Interviewer: The target is an N-acetyltransferase from Eubacteriales: MREDIEIYKAGISDMDKITDLIVSINEKKTKITKYDDFNFYHSKNSLKEVLNGKNKNEMIFIARSKENFIGMINLSFRDSDYLFFIDKFLYIKYLYVDKDKFIDTQEYKDIAKKLFEAAISEAKKYGFKYICGDVLSEEEELRKLFEINDMKNYKNRLYKKINTM

The starting design is a 75-residue minibinder: SSAAAEELRRRARQLLRAMMIGEGSEADNERQARALAREYSRNYDEFGEEDRRIMRAYLRFRLDDDELRELLRGR

Folding the sequences together gives this model.
């Protein structure tokens, strides 16, 4: 069944659902990381301050159908990198679309595109020239969401465990 | 996984959730994280490798690497 999909900037009323989703995503990522710990939560800023507008360096857009939370994009404004001198850019901390069987493949892609369009609109509004994200090798689904939104592979991190025997 | 490991994982997840939404003082959250790390150390053998990685990720939200390594001395 097709339902009207609303894309909106998240607020306090979304806090519990967003919190549960982020913890779930972090658990999944932690299970597949290799030599490193997944650390998206080392921040003094609380999710509450993002959602009530006190933290202006992050924002979250929600895709919802009536009472069904079906997607989210979490953005962070970045203006430096420890290795490179780069202009400010928009970083995708989380991108999620529910693949429940009531959403077919085309609708799934459309929701991802609408979330991405919201992110691009903010990028243009504040003069950001780039939007970036990271994908773990095992995150095929996330990679596909980035690819359908024309994101390009920029670099890869490779690792090798050093044998001592 | 044992019931003790599952309970500790649940408590660590709850603390992480509280910290994400800004509940509790910084001092209280640090104290709870340290207490959880000590209990985790005492029950370390009850955790499989995957759950140990998850526990580390939860505790690292508040404790830095050196603090956690010291609380898990011998592990």
């Amino acid at each position: 069944m097709r339902e009207d999909i609303e894309i909106y900037k998240a607020g306090i009323s979304d806090m519990d659902k967003i919190t549960d989703l982020i913890v779930s995503i972090n658990e999944k990522k932690t299970k597949i990381t290799k030599y490193d710990d997944f650390n998206f939560y080392h921040s003094k800023n609380s999710l509450k301050e993002v959602l009530n507008g006190k933290n202006k360096n992050e924002m979250i857009f929600i895709a919802r159908s009536k009472e069904n939370f079906i997607g989210m994009i979490n953005l962070s404004f970045r203006d430096s990198d420890y290795l490179f001198f780069i202009d400010k850019f928009l970083y995708i901390k989380y991108l999620y679309v529910d693949k429940d069987k009531f959403i077919d493949t085309q609708e799934y892609k459309d929701i991802a595109k609408k979330l991405f369009e919201a992110a691009i609109s903010e990028a243009k509004k504040y003069g950001f020239k780039y939007i970036c994200g990271d994908v773990l090798s095992e995150e095929e689904e996330l990679r596909k969401l980035f690819e359908i939104n024309d994101m390009k592979n920029y670099k890869n991190r490779l690792y090798k465990k050093i044998n001592t025997m | 996984s044992s019931a003790a490991a599952e309970e500790l994982r649940r408590r660590a997840r709850q603390l992480l959730r509280a910290m994400m939404i800004g509940e509790g003082s910084e001092a209280d959250n640090e104290r709870q994280a340290r207490a959880l790390a000590r209990e985790y150390s005492r029950n370390y053998d009850e955790f499989g490798e995957e759950d140990r990685r998850i526990m580390r990720a939860y505790l690292r939200f508040r404790l830095d690497d050196d603090e956690l390594r010291e609380l898990l001395r011998g592990r």

How does it sit?

Designer: Every structure and change in binding here is computed, not measured. On binder helix 1, Leu16, Met20 and Ile21 cover the target's Met15, Thr19, Ile22, Val23 and Tyr41, while arginines pair with its Asp16, Asp20 and Glu27. Helix 3 lies along the target's Glu27, Thr30, Lys31 and the following loop. This is our first template, the design that receives edits until a better one replaces it.

Interviewer: Does binding rise after G22E, in a binder loop?

Designer: No, it is predicted to stay flat. Glycine only grazes the target's Ser46, whereas glutamate hydrogen-bonds to it. However, binder Met20 loses its backbone hydrogen bond with target Leu47, perhaps cancelling the gain. The template stays.

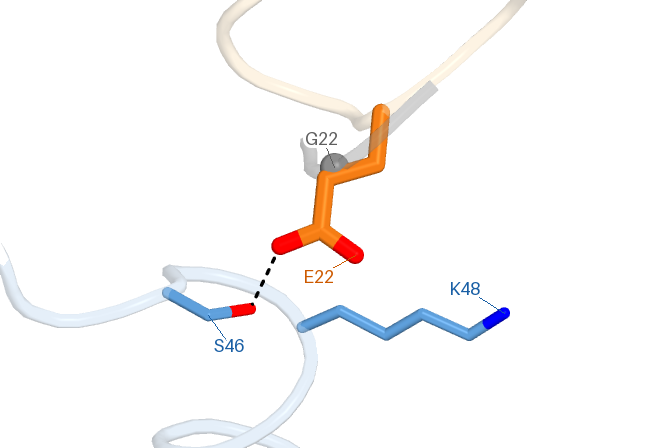
G22E near target Ser46 and Lys48, with the old residue gray, the new one orange and target residues blue. Only one of the repeated predictions is pictured each time, with dashes for its possible hydrogen bonds; the discussion ignores those that don't recur across predictions.

Interviewer: Is binding lower or higher after R17Q, in helix 1?

Designer: Far lower, by prediction. Arg17 forms salt bridges with the target's Asp16 and Asp20, and with neutral glutamine no reliable pose emerges. That acidic patch seems to need a positive partner.

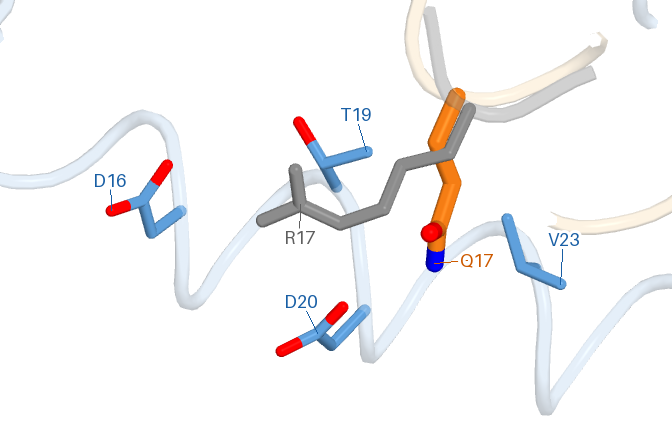
R17Q laid onto the earlier pose, near target Asp16, Thr19 and Asp20.

Interviewer: What is expected of R53T with R60H, in helix 3?

Designer: Binding is likely much impaired. Arg53 hydrogen-bonds to the backbone of target Thr33, and Arg60 pairs with target Asp37. Without them the binder cannot be placed confidently, though neither edit can be blamed alone.

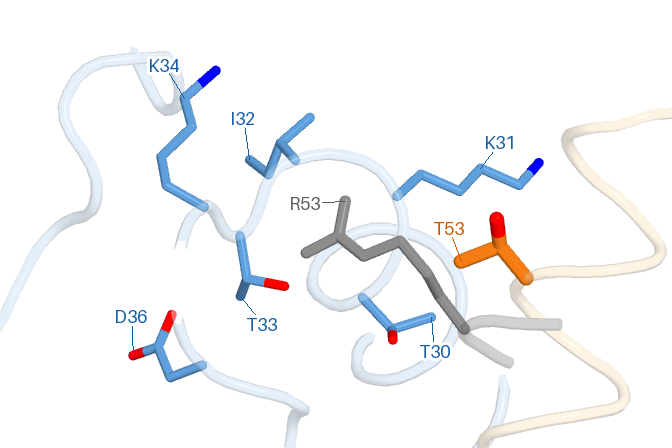
R53T beside target Thr30, Lys31 and Thr33.

Interviewer: Would you expect R17K to help?

Designer: Yes, it should help, and it becomes the template. Lysine keeps the positive charge, the contact with target Thr19 and the salt bridge to Asp20, but gives up the one to Asp16. The contacts don't explain why it beats arginine.

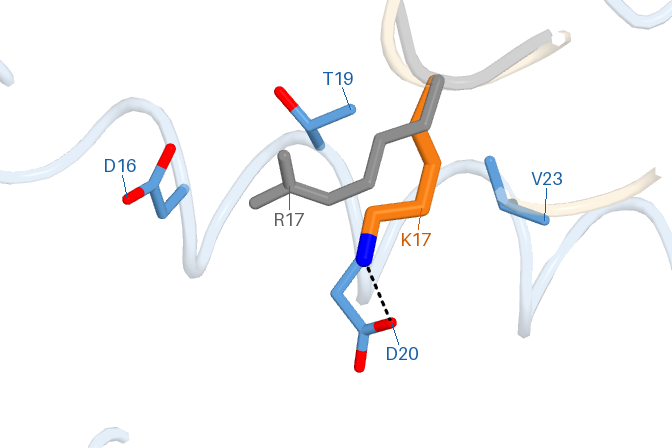
R17K facing target Asp16, Thr19 and Asp20.

Interviewer: Does binding rise after R60L?

Designer: No, predicted binding holds level, so Arg60 stays. Leucine drops the salt bridge to target Asp37 and merely brushes Asn39. That bridge appears dispensable, possibly because binder Arg56 can also pair with the aspartate.

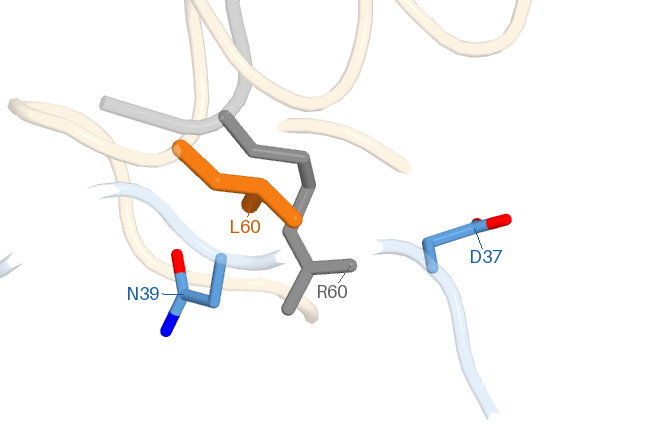
R60L near target Asp37 and Asn39.

Interviewer: Is binding lower or higher after M20S, in helix 1?

Designer: Much lower, the prediction says. Met20 nestles among the target's Thr19, Ile22, Val23 and Tyr41. Serine yields no dependable pose, probably being too small and polar for this largely hydrophobic site.

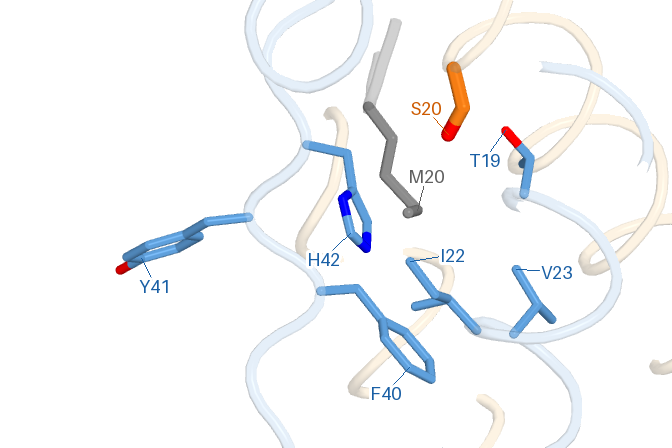
M20S among target Thr19, Ile22, Val23 and Tyr41.

Interviewer: How should L16K, a turn earlier, compare with the template?

Designer: Likely far worse. Leu16 rests against the target's Val23 and Phe40, and with lysine the binder's placement becomes uncertain. Burying a charge against those nonpolar side chains is presumably costly.

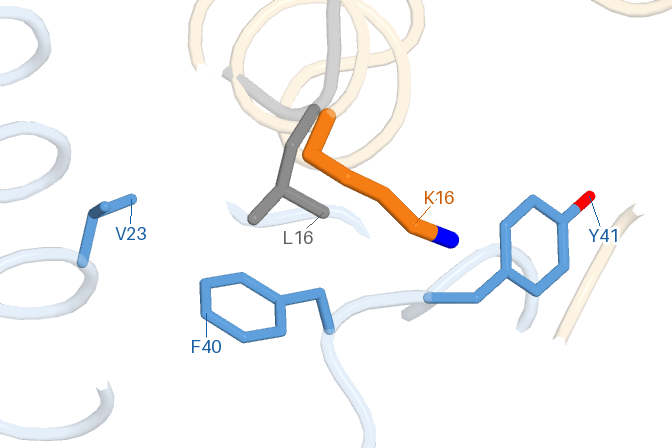
L16K beside target Val23, Phe40 and Tyr41.

Interviewer: Would E50R, in helix 3, help the binder engage?

Designer: No, it should hinder engagement severely. Arginine still touches target Lys31, but loses glutamate's salt bridge and sets like charges together. That plausibly outweighs new contacts elsewhere, such as binder Phe61 meeting target Phe40.

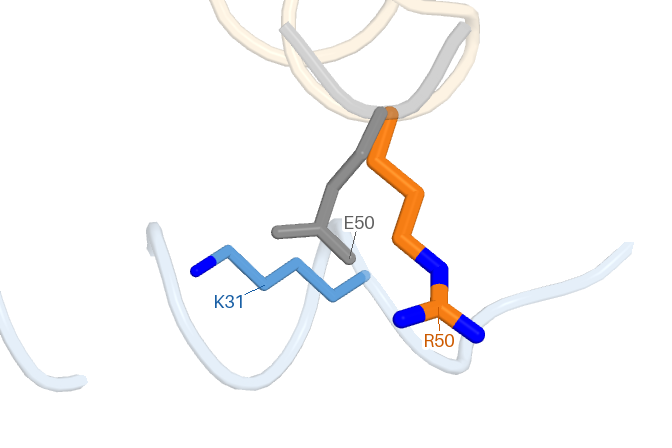
E50R next to target Lys31.

Interviewer: Does binding rise after K17S?

Designer: No, it is predicted to fall sharply. Serine cannot replace lysine's salt bridge to target Asp20, and no convincing pose remains. As with glutamine, the missing charge is the likely cause.

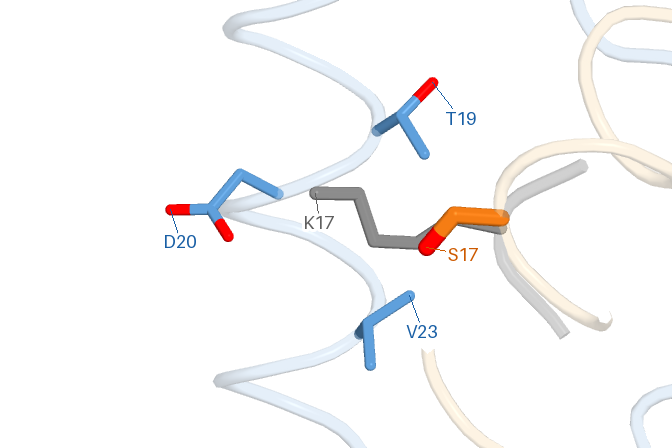
K17S near target Thr19, Asp20 and Val23.

Interviewer: Is binding lower or higher with M20Q?

Designer: Predicted binding is far lower. Glutamine is about as long as methionine, yet it too leaves the pose unresolved. The site around target Ile22 and Val23 apparently needs nonpolar character, and length alone won't do.

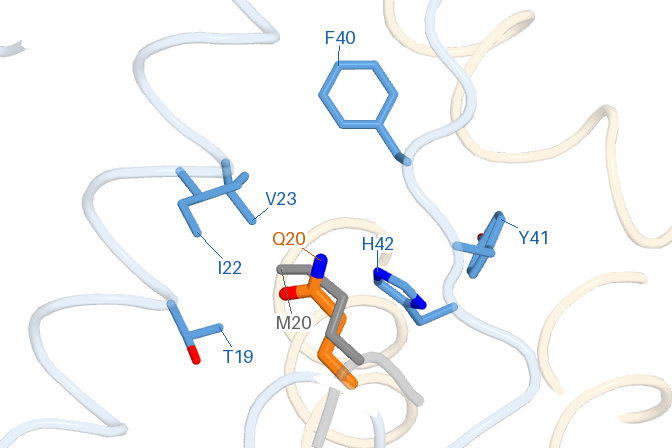
M20Q among target Thr19, Ile22, Val23 and Tyr41.

Interviewer: What is the expected outcome of I21K, at the end of helix 1?

Designer: Likely improved binding, making this the template. Isoleucine touches the target's Met15 and Leu47. Lysine lies along its Met15 and Thr19 and forms a salt bridge with Asp16, which R17K leaves without that partner. This seems to outweigh binder Arg13 losing its links to target Asp20 and Ser24.

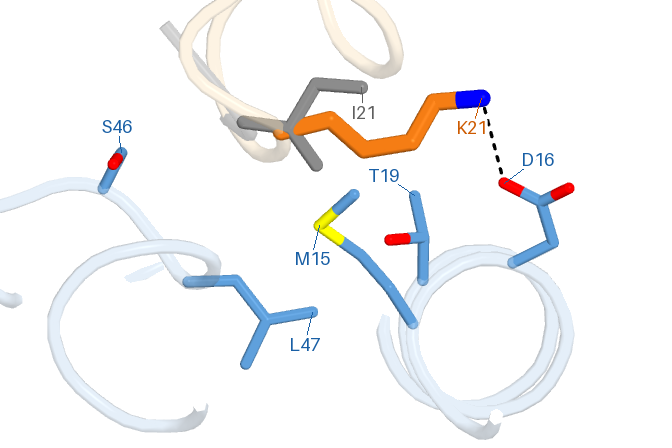
I21K beside target Met15, Asp16, Thr19 and Leu47.

Interviewer: Would you expect K21T with R56H to help?

Designer: No, they should hinder engagement greatly. Threonine keeps only the contact with target Met15, losing the Asp16 bridge. On helix 3, histidine scarcely reaches target Asp37, arginine's salt-bridge partner. Binder Arg13 regains its links, but the lost bridges probably matter more, in unknown shares.

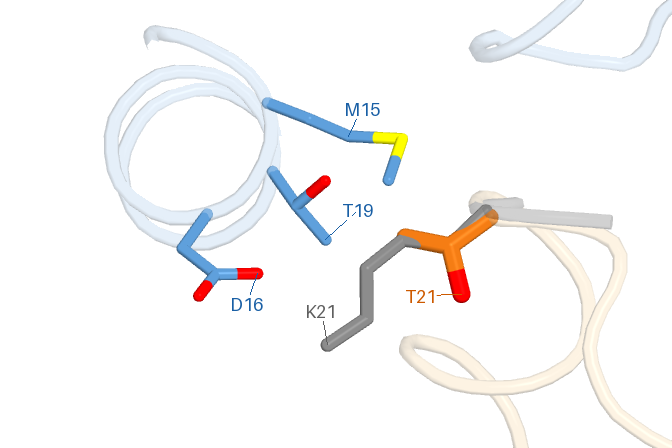
K21T near target Met15, Asp16 and Thr19.

Interviewer: Does binding rise after R53K with F61Y, both in helix 3?

Designer: No, it is computed to stay flat, and neither is kept. Lysine retains hydrogen bonds to the target backbone at Thr30 and Thr33, trading the one at Lys31 for Thr33's side chain. Tyrosine meets target Tyr41 as phenylalanine does. Both edits look conservative.

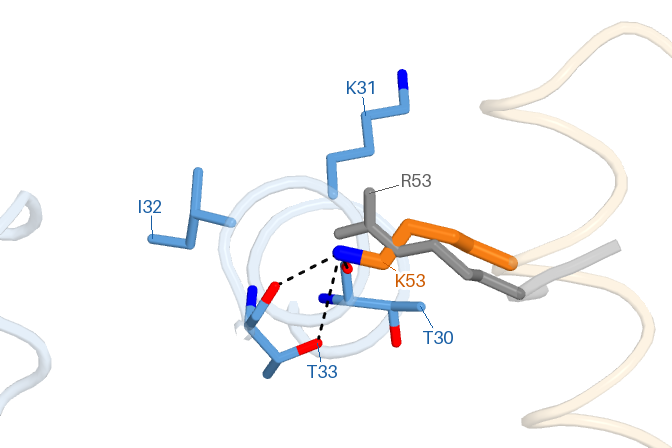
R53K alongside target Thr30, Lys31 and Thr33.

Interviewer: Is binding lower or higher after L16Y with Y58F?

Designer: Lower, as modelled. Tyr16 adds hydrogen bonds to target Asn26 and the Phe40 backbone, but binder Met20 loses touch with target Val23 and Tyr41. On helix 3, Phe58 lacks the hydroxyl that bonds to target Glu27. Crowding, the missing bond or both could be responsible.

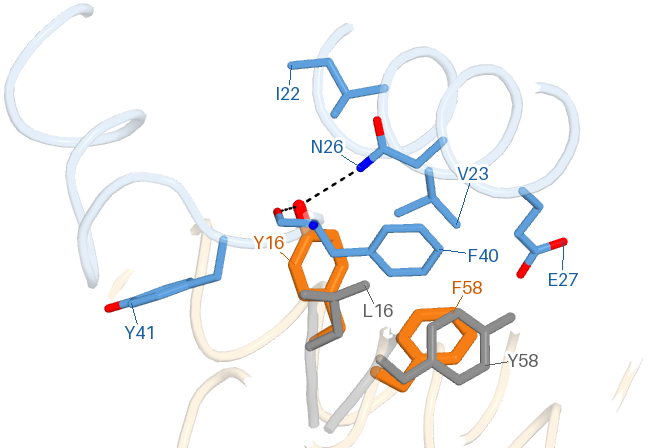
L16Y and Y58F around target Val23, Asn26, Glu27 and Phe40.

Interviewer: What do you expect from I54V, in helix 3?

Designer: Likely weaker binding than the template's. Isoleucine leans on target Thr30, while the shorter valine touches Lys31 instead. The extra carbon may give a snugger fit.

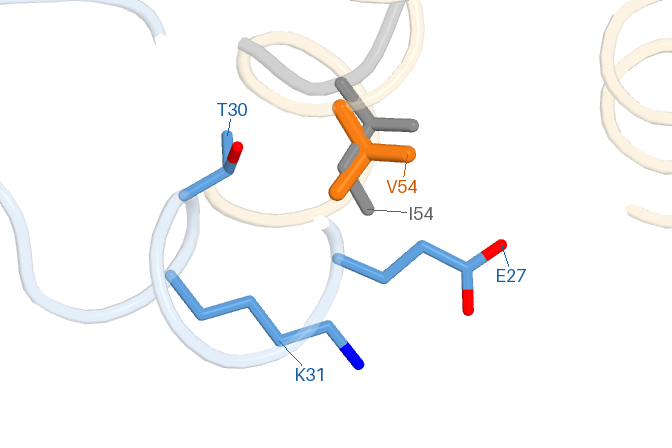
I54V near target Glu27, Thr30 and Lys31.

Interviewer: Should Y58E help?

Designer: No, it should hinder engagement. Glutamate still touches target Phe40, but replaces the hydrogen bond to Glu27 with a nearby like charge, which probably repels. Binder Met20 also loses some packing, and a new bridge from binder Arg9 to target Glu27 doesn't compensate.

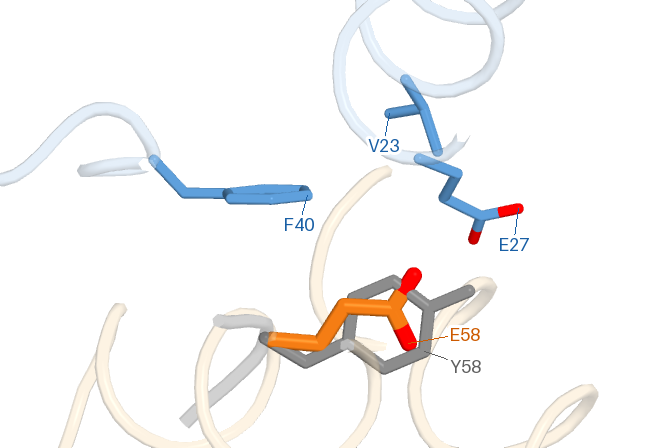
Y58E beside target Val23, Glu27 and Phe40.

Interviewer: Does binding rise after L16F with K17H?

Designer: No, the prediction is a steep fall. Phenylalanine keeps leucine's target partners, Val23 and Phe40, while the mostly neutral histidine turns the salt bridge with target Asp20 into a hydrogen bond. Lost charge fits the other designs at position 17, though the bulkier Phe16 may contribute.

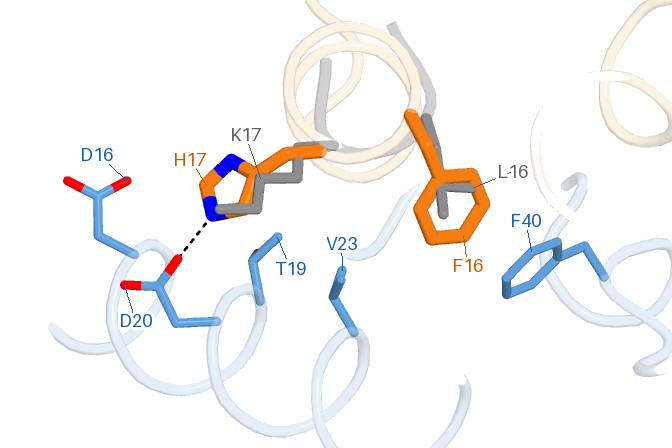
K17H and L16F near target Thr19, Asp20, Val23 and Phe40.

Interviewer: Is binding lower or higher after E50Y with A57M, in helix 3?

Designer: Higher, by prediction, and both are kept. Tyr50 gives up the salt bridge to target Lys31, but lies against Thr30 and Lys31 and hydrogen-bonds to the Glu27 backbone. Where alanine touches only target Phe40, Met57 also reaches Asn26 and Glu27. Broader packing probably helps, though neither edit is isolated.

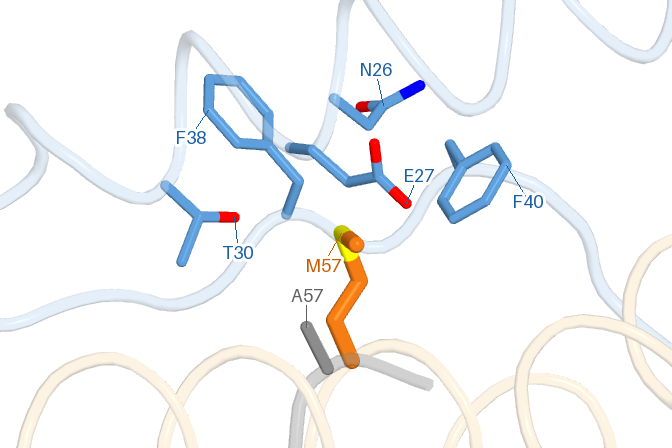
A57M among target Asn26, Glu27 and Phe40.

Interviewer: Which design is best overall?

Designer: That one, carrying R17K, I21K, E50Y and A57M. It has a confidently modelled interface and is predicted to bind far better than the start.

Its sequence is: SSAAAEELRRRARQLLKAMMKGEGSEADNERQARALAREYSRNYDEFGEYDRRIMRMYLRFRLDDDELRELLRGR

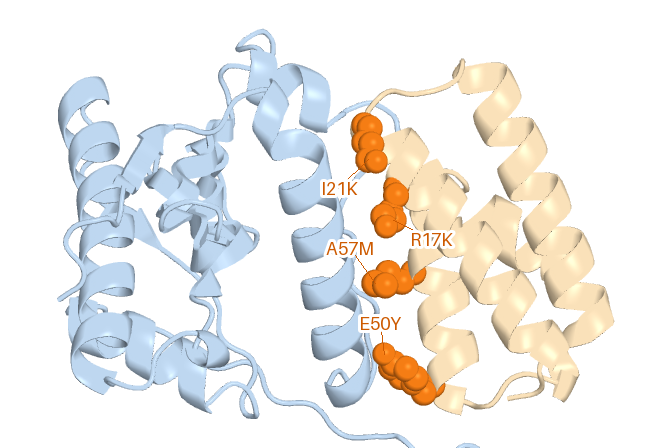
The final complex, with the target pale blue, the binder pale orange and side chains that differ from the start as orange spheres.

Interviewer: What does this target want from a binder?

Designer: On helix 1, the predictions favor nonpolar Leu16 and Met20 against the patch around target Val23 and Phe40, with lysines at binder positions 17 and 21 pairing with target Asp20 and Asp16.

On helix 3, they favor Tyr50 and Met57 together, isoleucine over valine at 54, and Tyr58 bonding to target Glu27. A long, positive hydrogen-bond donor at 53 and Arg56 facing target Asp37 look worth keeping, though that evidence comes from paired edits. Binder positions 22 and 60 appear more tolerant.

They disfavor polar replacements for Met20, a charge buried at 16, loss of the positive charge at 17, and like charges facing the target's Glu27 or Lys31.